# Editing a nanobody against bleomycin resistance protein

The target was bleomycin resistance protein from the Terrabacteria group.

Target sequence: MAGIDFTSIAPIIPVRDLDVALARYRQLGFDARAYQGPNRYGFVDRGRASIHLAEWAEHDPLSTSSSVYLYVTDADALYAEWQMVQARENLGGHLHSPHDTPYGLREFAYVDPDGTLHRVGSPLARR

Starting nanobody, numbered sequentially rather than by an antibody scheme: EVQLVESGGGLVQAGGSLRLSCVASGITLGDSFHAWYRQPPGNERDWVATIEGSSTEYADSVKGRFTVSRDNAKNTLYLQMNSLEPEDTATYYCWDEDQHIWGQGTLVTVSS

Structure prediction before any mutation:
Amino acid sequence: MAGIDFTSIAPIIPVRDLDVALARYRQLGFDARAYQGPNRYGFVDRGRASIHLAEWAEHDPLSTSSSVYLYVTDADALYAEWQMVQARENLGGHLHSPHDTPYGLREFAYVDPDGTLHRVGSPLARR
Amino acid sequence: EVQLVESGGGLVQAGGSLRLSCVASGITLGDSFHAWYRQPPGNERDWVATIEGSSTEYADSVKGRFTVSRDNAKNTLYLQMNSLEPEDTATYYCWDEDQHIWGQGTLVTVSS
Repeated sequence: MAGIDFTSIAPIIPVRDLDVALARYRQLGFDARAYQGPNRYGFVDRGRASIHLAEWAEHDPLSTSSSVYLYVTDADALYAEWQMVQARENLGGHLHSPHDTPYGLREFAYVDPDGTLHRVGSPLARR
Repeated sequence: EVQLVESGGGLVQAGGSLRLSCVASGITLGDSFHAWYRQPPGNERDWVATIEGSSTEYADSVKGRFTVSRDNAKNTLYLQMNSLEPEDTATYYCWDEDQHIWGQGTLVTVSS
């Protein structure tokens, strides 16, 4: 009997205000759109990365452990892109600068105003 | 249970100094990625300082006045705050990247 293949995964992340969060992801270069049903829910995609957003007005950014790891082709290039967006739009939250990790990745982090940690990594350049 | 506990906040006059502590339990801080954030009354959290290994980084508003450090023997992160200004008034939180957790916060009030 052939096994069932998993085709994708999308973490579901709480946000206090869906429209604000969708706008922030759009500014970060994601395709971000609201569910067209009665629930306050959003879909956020860039390349092969998918995140879902669930609106929860009572969400406490200090009590969340919501985090994702985004593997990208070039972490320094994406950081530079997001840094320009932060300067232009004042997105809130904080972009931590890239650094080399002991596990072979060049990595930066973005903690957004809803408390979600986005760790972003690409392979370290050899040489 | 993994916890970060901040302490050392209080009321201080402008120009004064405070040292904040963040004691970790349930994890070892080591040389990993940690930060201090602060939340001014009625505002969102702002980043203050980051430490990773021997590398440190500071927000422009605190450069030259604040110093982040770590004592691994005590499993404690520190924030030395000098030349305090009223706009430094906030609840200060330490943050651990690996666990993505915050402490409960310690209130710093700087009076003019």

All structures and changes in binding were computed predictions, and none was confirmed by experiment.

## CDR3 and the target's backbone

The first design was His100Met. In the nanobody's CDR3, His100 had rested against the target's Ser65 and Leu117 and hydrogen-bonded to the backbone of Ser66, Gly115 and Leu117. Predicted binding under this edit was greatly impaired. No reliable pose emerged, perhaps because methionine cannot donate the hydrogen bonds that histidine can. The starting nanobody remained the baseline.

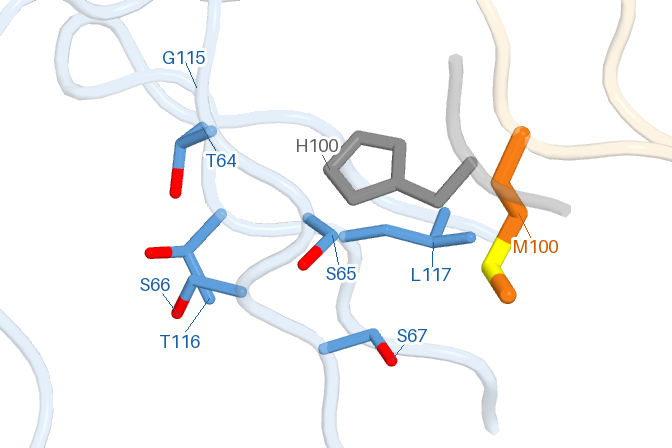
His100Met, with the old side chain in gray, the new one in orange, and target residues including Ser66, Gly115 and Leu117 in blue. Only one of the repeated predictions is pictured each time, with dashes for its possible hydrogen bonds; the text goes by what most predictions agree on, which may be fewer bonds.

## Around the target's His96 and Leu117

Phe33Leu changed a CDR1 residue that had packed against the target's His96 and His99. The variant was predicted to bind better and became the baseline. Leu33 touched only His96, the binder's Thr50 now packed there too, and its His100 lost the hydrogen bond to the target's Leu117. The smaller side chain may have let its neighbors settle around His96.

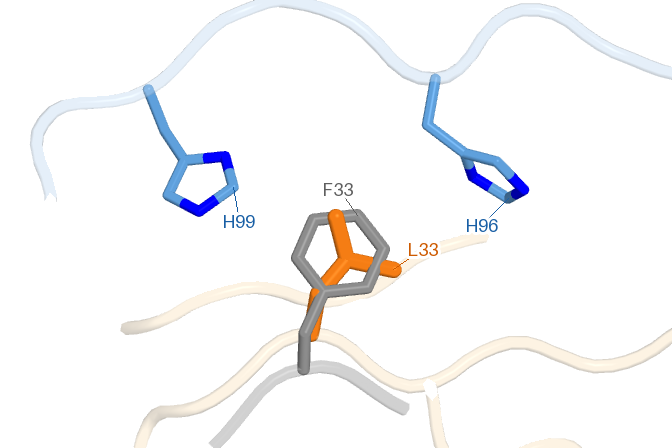
Phe33Leu beside the target's His96 and His99.

Next came Thr50Asp+His100Asn. Thr50, in CDR2, had packed against and hydrogen-bonded to the target's His96, while His100 still bonded to the backbone of Ser66 and Gly115. The computed verdict was an improvement, and both edits joined the baseline. Asp50 and Asn100 kept those interactions, Asn100 packed against Leu117 but not Ser65, and the binder's Glu52 gained a hydrogen bond to the target's His99. Either new side chain might have offered better hydrogen-bond geometry.

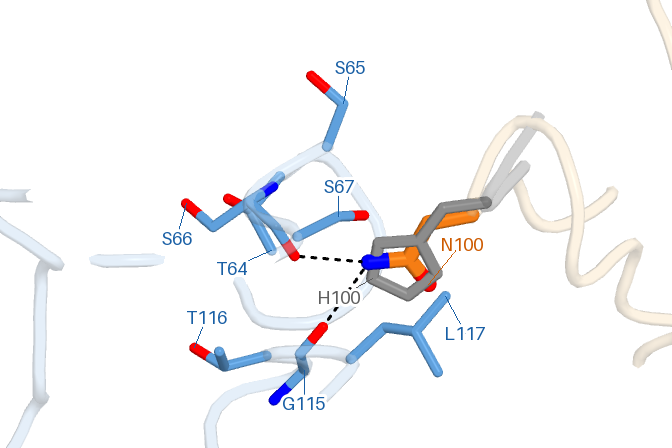
His100Asn among the target's Ser65, Ser66, Gly115 and Leu117.

Leu33Phe+Asp50Gly replaced two residues that leaned on the target's His96, with Asp50 also hydrogen-bonding to it. Predicted affinity fell sharply from the baseline, and the nanobody could not be placed with confidence. Restoring the bulky ring while removing a polar partner plausibly disrupted the fit around that histidine.

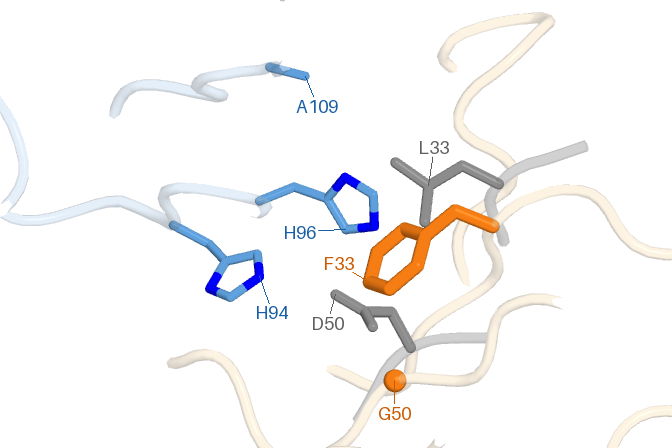
Leu33Phe+Asp50Gly near the target's His94, His96 and Ala109.

Leu33Ser+Asn100Tyr altered both the leucine against the target's His96 and the asparagine bonded to its Ser66 and Gly115. Modelled binding was severely impaired. Ser33 made no lasting contact, while Tyr100 packed against Val111 and Leu117 and bonded to Gly115 but not Ser66. Elsewhere in the binder, Arg45 and Glu97 gained contacts, while Asp50, Glu52 and Trp95 lost some. The gains apparently could not offset the losses, though neither edit could be blamed alone.

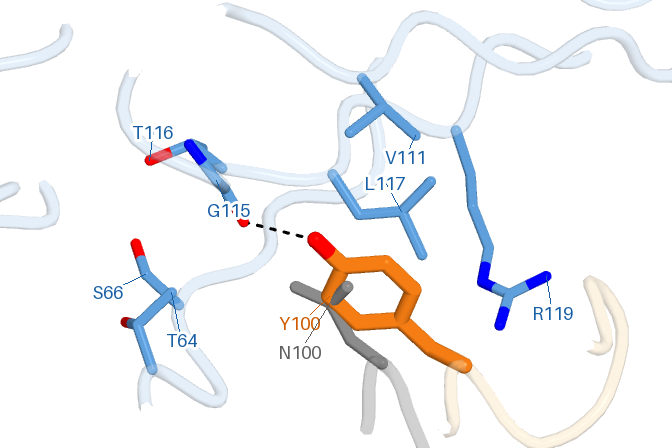
Asn100Tyr with the target's Ser66, Val111, Gly115 and Leu117.

Ala35Ile enlarged a CDR1 residue that had only grazed the target's His96. This variant was expected to bind far worse. Ile35 packed against His96, but the binder's Trp95 no longer did, suggesting that the branched side chain had displaced a more valuable contact.

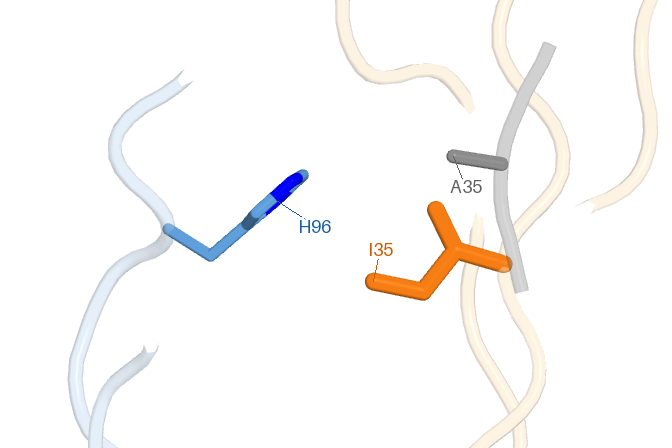
Ala35Ile next to the target's His96.

Trp95Leu changed the CDR3 tryptophan that spanned the target's His96, Val111 and Leu117. The prediction was a large impairment, with no dependable pose. Leucine is also hydrophobic, but it was probably too small to cover the surface reached by the broad indole ring.

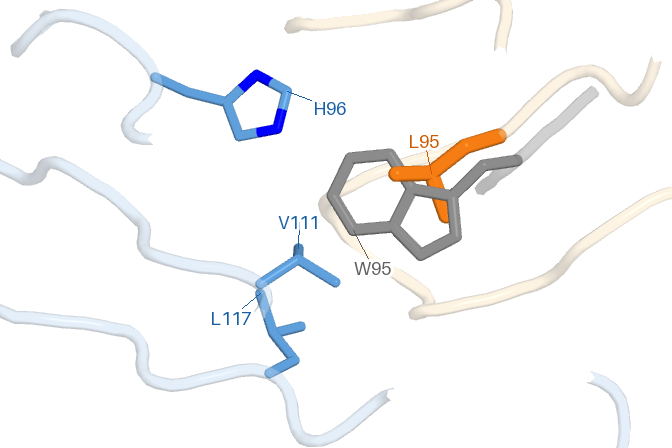
Trp95Leu facing the target's His96, Val111 and Leu117.

Asp98Leu+Asn100Ser edited two CDR3 residues: Asp98 had formed a salt bridge with the target's Arg119, and Asn100 had held the backbone of Ser66 and Gly115. Computed affinity dropped far below the baseline. Leu98 merely brushed Arg119, and Ser100 only skimmed Leu117 and the stretch from Thr64 to Ser67. Losing either set of polar contacts could have contributed.

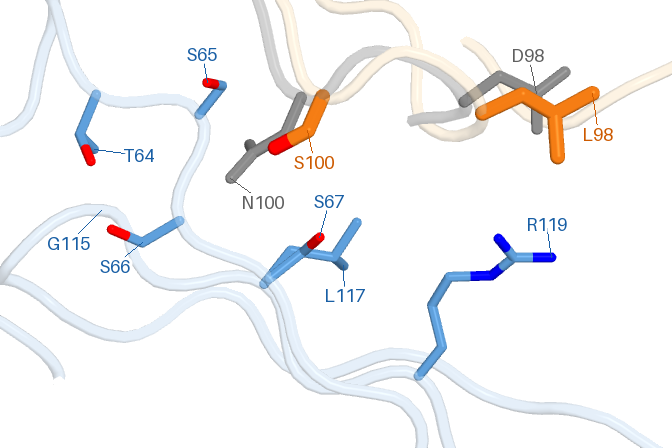
Asp98Leu+Asn100Ser near the target's Ser66, Gly115, Leu117 and Arg119.

Ala35Gln+Trp95Tyr replaced the alanine at the edge of the target's His96 and the tryptophan covering His96, Val111 and Leu117. Binding was predicted to be badly impaired, and no trustworthy pose was found. A smaller ring and a longer polar neighbor presumably could not rebuild the original packing.

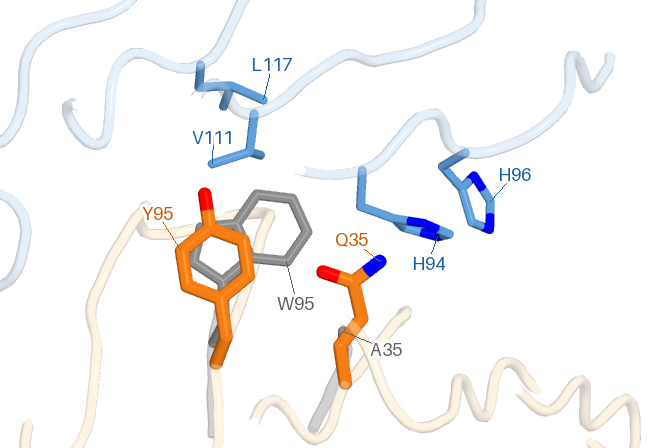
Ala35Gln+Trp95Tyr with the target's His94, His96, Val111 and Leu117.

## CDR2 and the target's Arg119

In Glu52Ser+Asp98Met, the outgoing CDR2 glutamate had packed against and hydrogen-bonded to the target's His99, and the aspartate had paired with its Arg119. The variant was predicted to bind about equally well, so the baseline stood. Ser52 and Met98 scarcely reached those partners. Neither polar contact seemed essential, which pointed to Asn100Ser as the likelier cause of the loss under Asp98Leu+Asn100Ser.

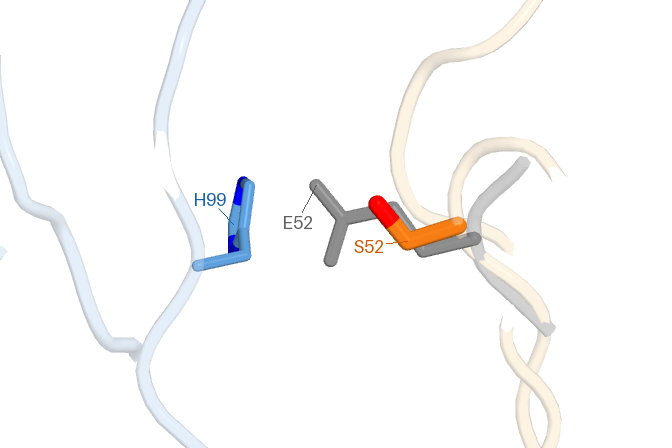
Glu52Ser beside the target's His99.

Glu97Arg reversed a charge in CDR3. Glu97 had packed against the target's Leu117 and Arg119, forming a salt bridge with the arginine while sitting near the negative Glu107. The computed result was a wash, and the edit was not kept. Arg97 retained the packing and paired with Glu107, but now sat near the positive Arg119. With opposite charges side by side on the target, either charge on the binder probably met both attraction and repulsion.

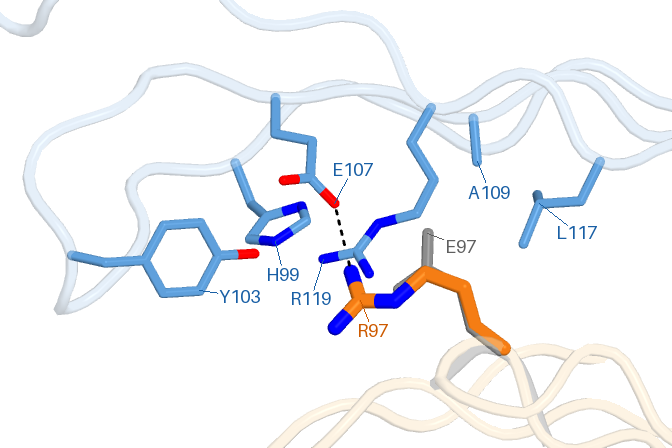
Glu97Arg among the target's Glu107, Leu117 and Arg119.

Leu33Phe+Glu52Thr changed the leucine on the target's His96 and the glutamate bonded to its His99. Predicted affinity decreased relative to the baseline. Phe33 touched both histidines, Thr52 packed against His99 without a hydrogen bond, and the binder's Glu44 lost its salt bridge to the target's Arg16. The result fit the earlier preference for leucine over phenylalanine, although Thr52 may have contributed.

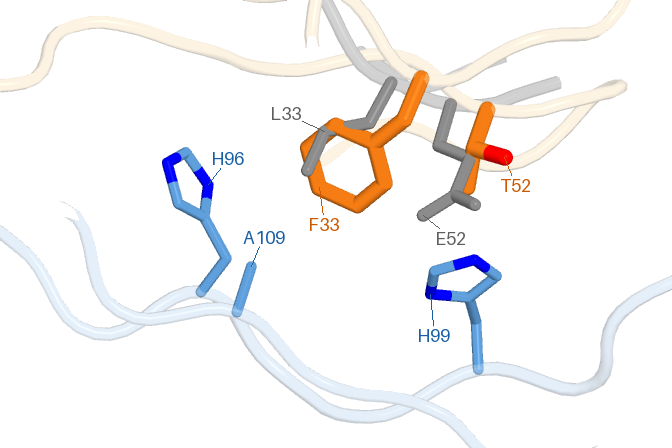
Leu33Phe+Glu52Thr near the target's His96, His99 and Ala109.

Glu57Phe+Gln99Glu replaced a CDR2 glutamate hydrogen-bonded to the target's Ser97 and a CDR3 glutamine lightly touching its Ser65. Modelled binding was impaired. Phe57 hardly met Ser97, and Glu99 found no stable partner. Giving up a hydrogen bond without gaining packing was one possible cause, and the added negative charge was another.

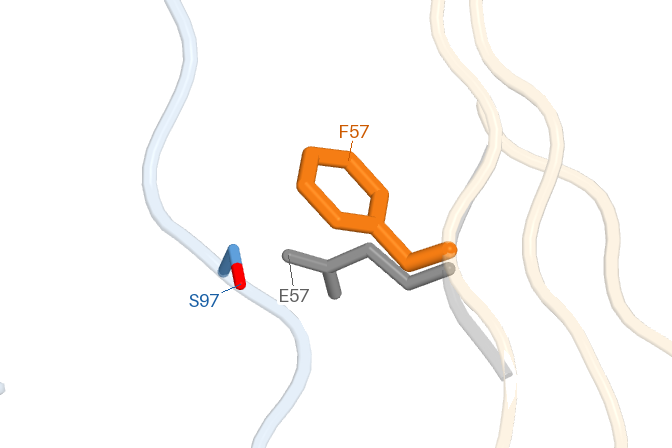
Glu57Phe beside the target's Ser97.

## The CDRs across the target's strands

Asn100Ser alone shortened the residue that bonded to the target's Ser66 and Gly115 backbone and rested on Leu117. The variant was expected to bind much worse. Ser100 kept only the Leu117 packing. Being polar was evidently not enough, and serine probably lacked the reach to bridge those backbone groups.

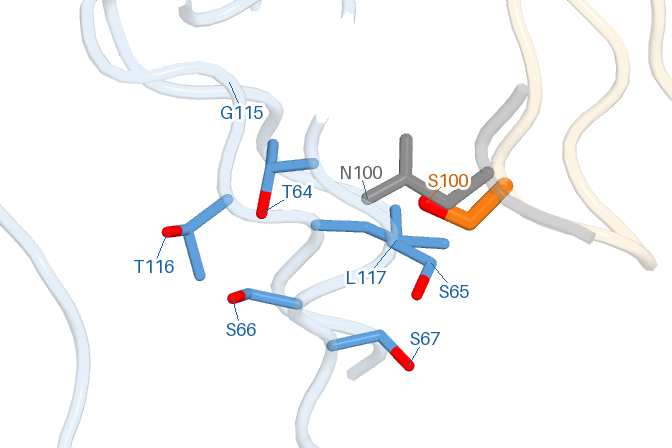
Asn100Ser with the target's Ser66, Gly115 and Leu117.

Leu33Ile+Ala35Tyr edited two CDR1 residues by the target's His96, which the leucine had pressed against and the alanine had just reached. The prediction was a major impairment, without a credible pose. Crowding by tyrosine would be consistent with Ala35Ile, but the effect of Ile33 could not be separated from it.

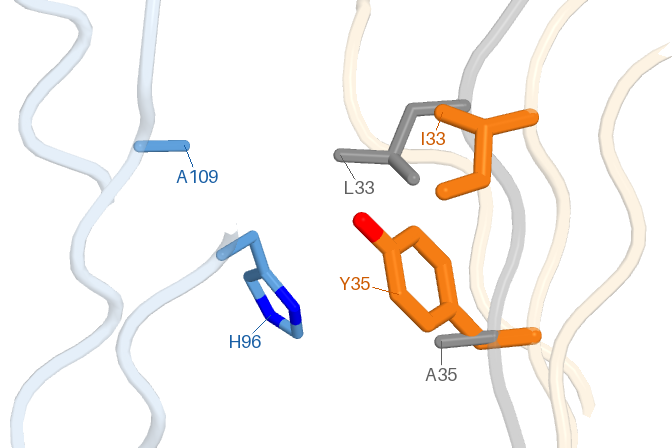
Leu33Ile+Ala35Tyr near the target's His96 and Ala109.

Glu52Leu+Glu97Tyr replaced two glutamates, one bonded to the target's His99 and the other paired with its Arg119, close to Glu107. Computed affinity increased, and this design became the baseline. Leu52 packed against His99, while Tyr97 hydrogen-bonded to both Glu107 and Arg119 and lay against Ala109, Leu117 and Arg119. The binder's Leu33 and Asp50 stopped packing against the target's His96. A neutral hydroxyl that can both donate and accept hydrogen bonds plausibly suited the mixed charges, though Leu52 may have shared the credit.

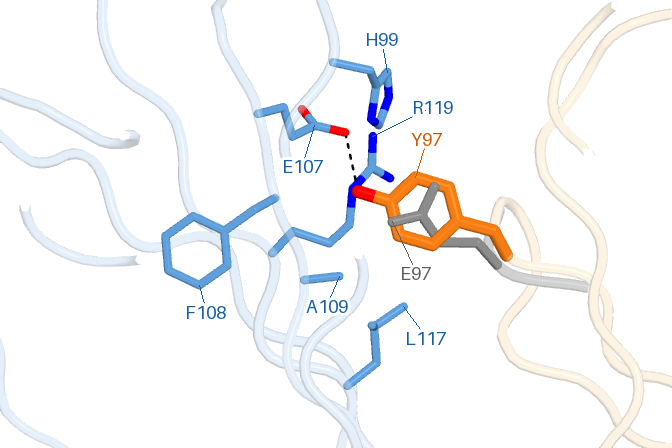
Glu97Tyr among the target's Glu107, Ala109, Leu117 and Arg119.

Asp50Thr restored the starting residue where aspartate had hydrogen-bonded to the target's His96. Predicted binding was preserved, and the baseline kept Asp50. Thr50 made that bond too and added packing, so the charge seemed unnecessary. This hinted that Asn100 had driven the gain from Thr50Asp+His100Asn, although other residues had since changed.

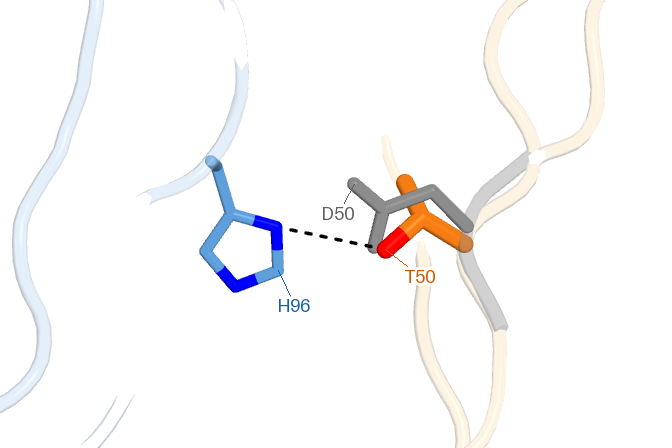
Asp50Thr next to the target's His96.

Trp95Ile+Tyr97Lys exchanged the tryptophan on the target's His96, Val111 and Leu117 and the tyrosine linking its Glu107 and Arg119. The variant was predicted to bind far worse. The nanobody took a different pose, with Ile95 making no persistent contact and Lys97 bonding to the target's Gly115 backbone. Removing both rings probably took away packing that had set its orientation.

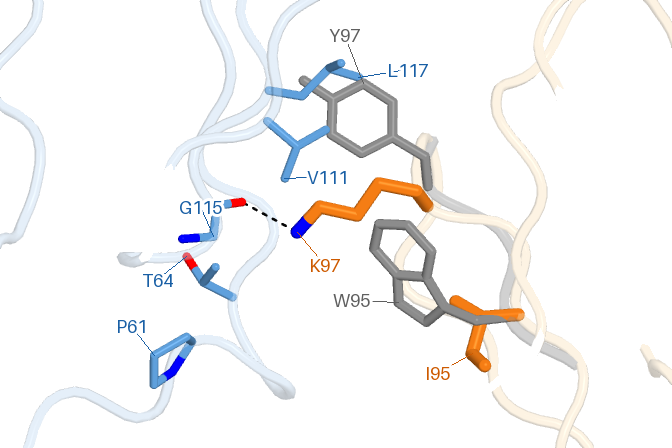
Trp95Ile+Tyr97Lys near the target's Val111, Gly115 and Leu117, with the old binder laid onto the new pose.

Trp95His+Asn100Thr changed the same tryptophan along with the asparagine bonded to the target's Ser66 and Gly115. The computed outcome was a severe impairment. The pose shifted here too, leaving His95 without a consistent partner and Thr100 against the target's Ser63. The new side chains probably lacked the surface and reach to hold the original site.

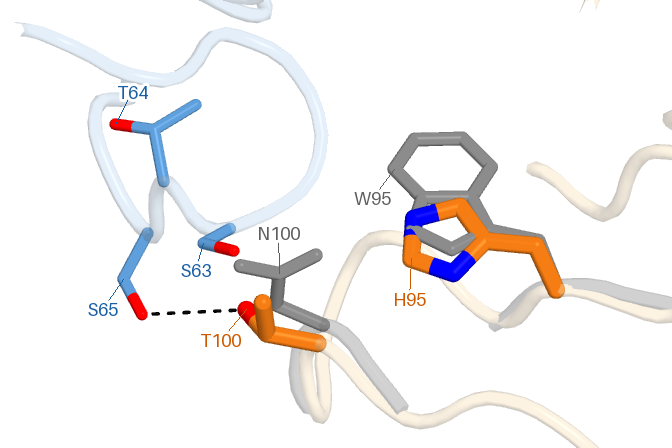
Trp95His+Asn100Thr near the target's Ser63, Thr64 and Ser65, with the old binder laid onto the new pose.

## The whole interface

The best design overall was Phe33Leu+Thr50Asp+Glu52Leu+Glu97Tyr+His100Asn. It had a confidently modelled interface and was predicted to bind far better than the starting nanobody.

Final sequence: EVQLVESGGGLVQAGGSLRLSCVASGITLGDSLHAWYRQPPGNERDWVADILGSSTEYADSVKGRFTVSRDNAKNTLYLQMNSLEPEDTATYYCWDYDQNIWGQGTLVTVSS

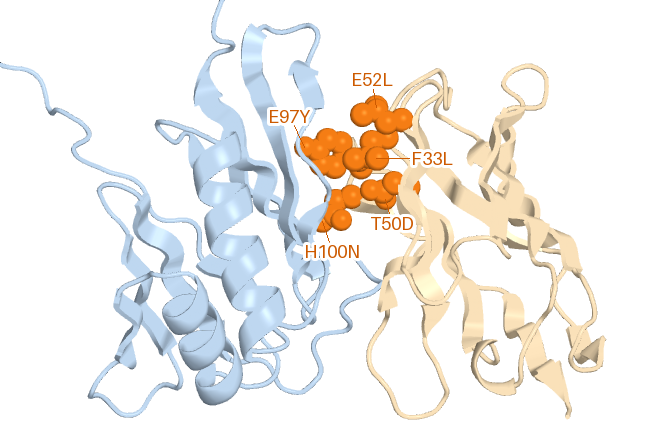
The final complex, with the target in pale blue, the binder in pale orange and the side chains that differ from the start as orange spheres.

The predictions favored an interface anchored by CDR3. Binder position 95 called for tryptophan across the target's His96, Val111 and Leu117, and position 100 for a side chain able to hydrogen-bond to the backbone of both Ser66 and Gly115, as asparagine and histidine did. At binder position 97, neither charge had an advantage, while tyrosine, introduced together with Leu52, engaged both Glu107 and Arg119 on the target.

Around the target's His96, the favored binder had leucine rather than phenylalanine at 33, a small alanine at 35, and a hydrogen-bonding aspartate or threonine at 50. Its Glu57 seemed worth keeping for the target's Ser97. The framework also contributed contacts that were never edited: Tyr37 and Trp47 met the target's His94, Tyr37 also bonded to His96, Glu44 paired with Arg16, and Arg45, Tyr93 and Trp102 gathered around Leu62.

The predictions argued most strongly against shrinking the binder's Trp95, crowding it from position 35, or giving up the hydrogen bonds from position 100 to the target's backbone.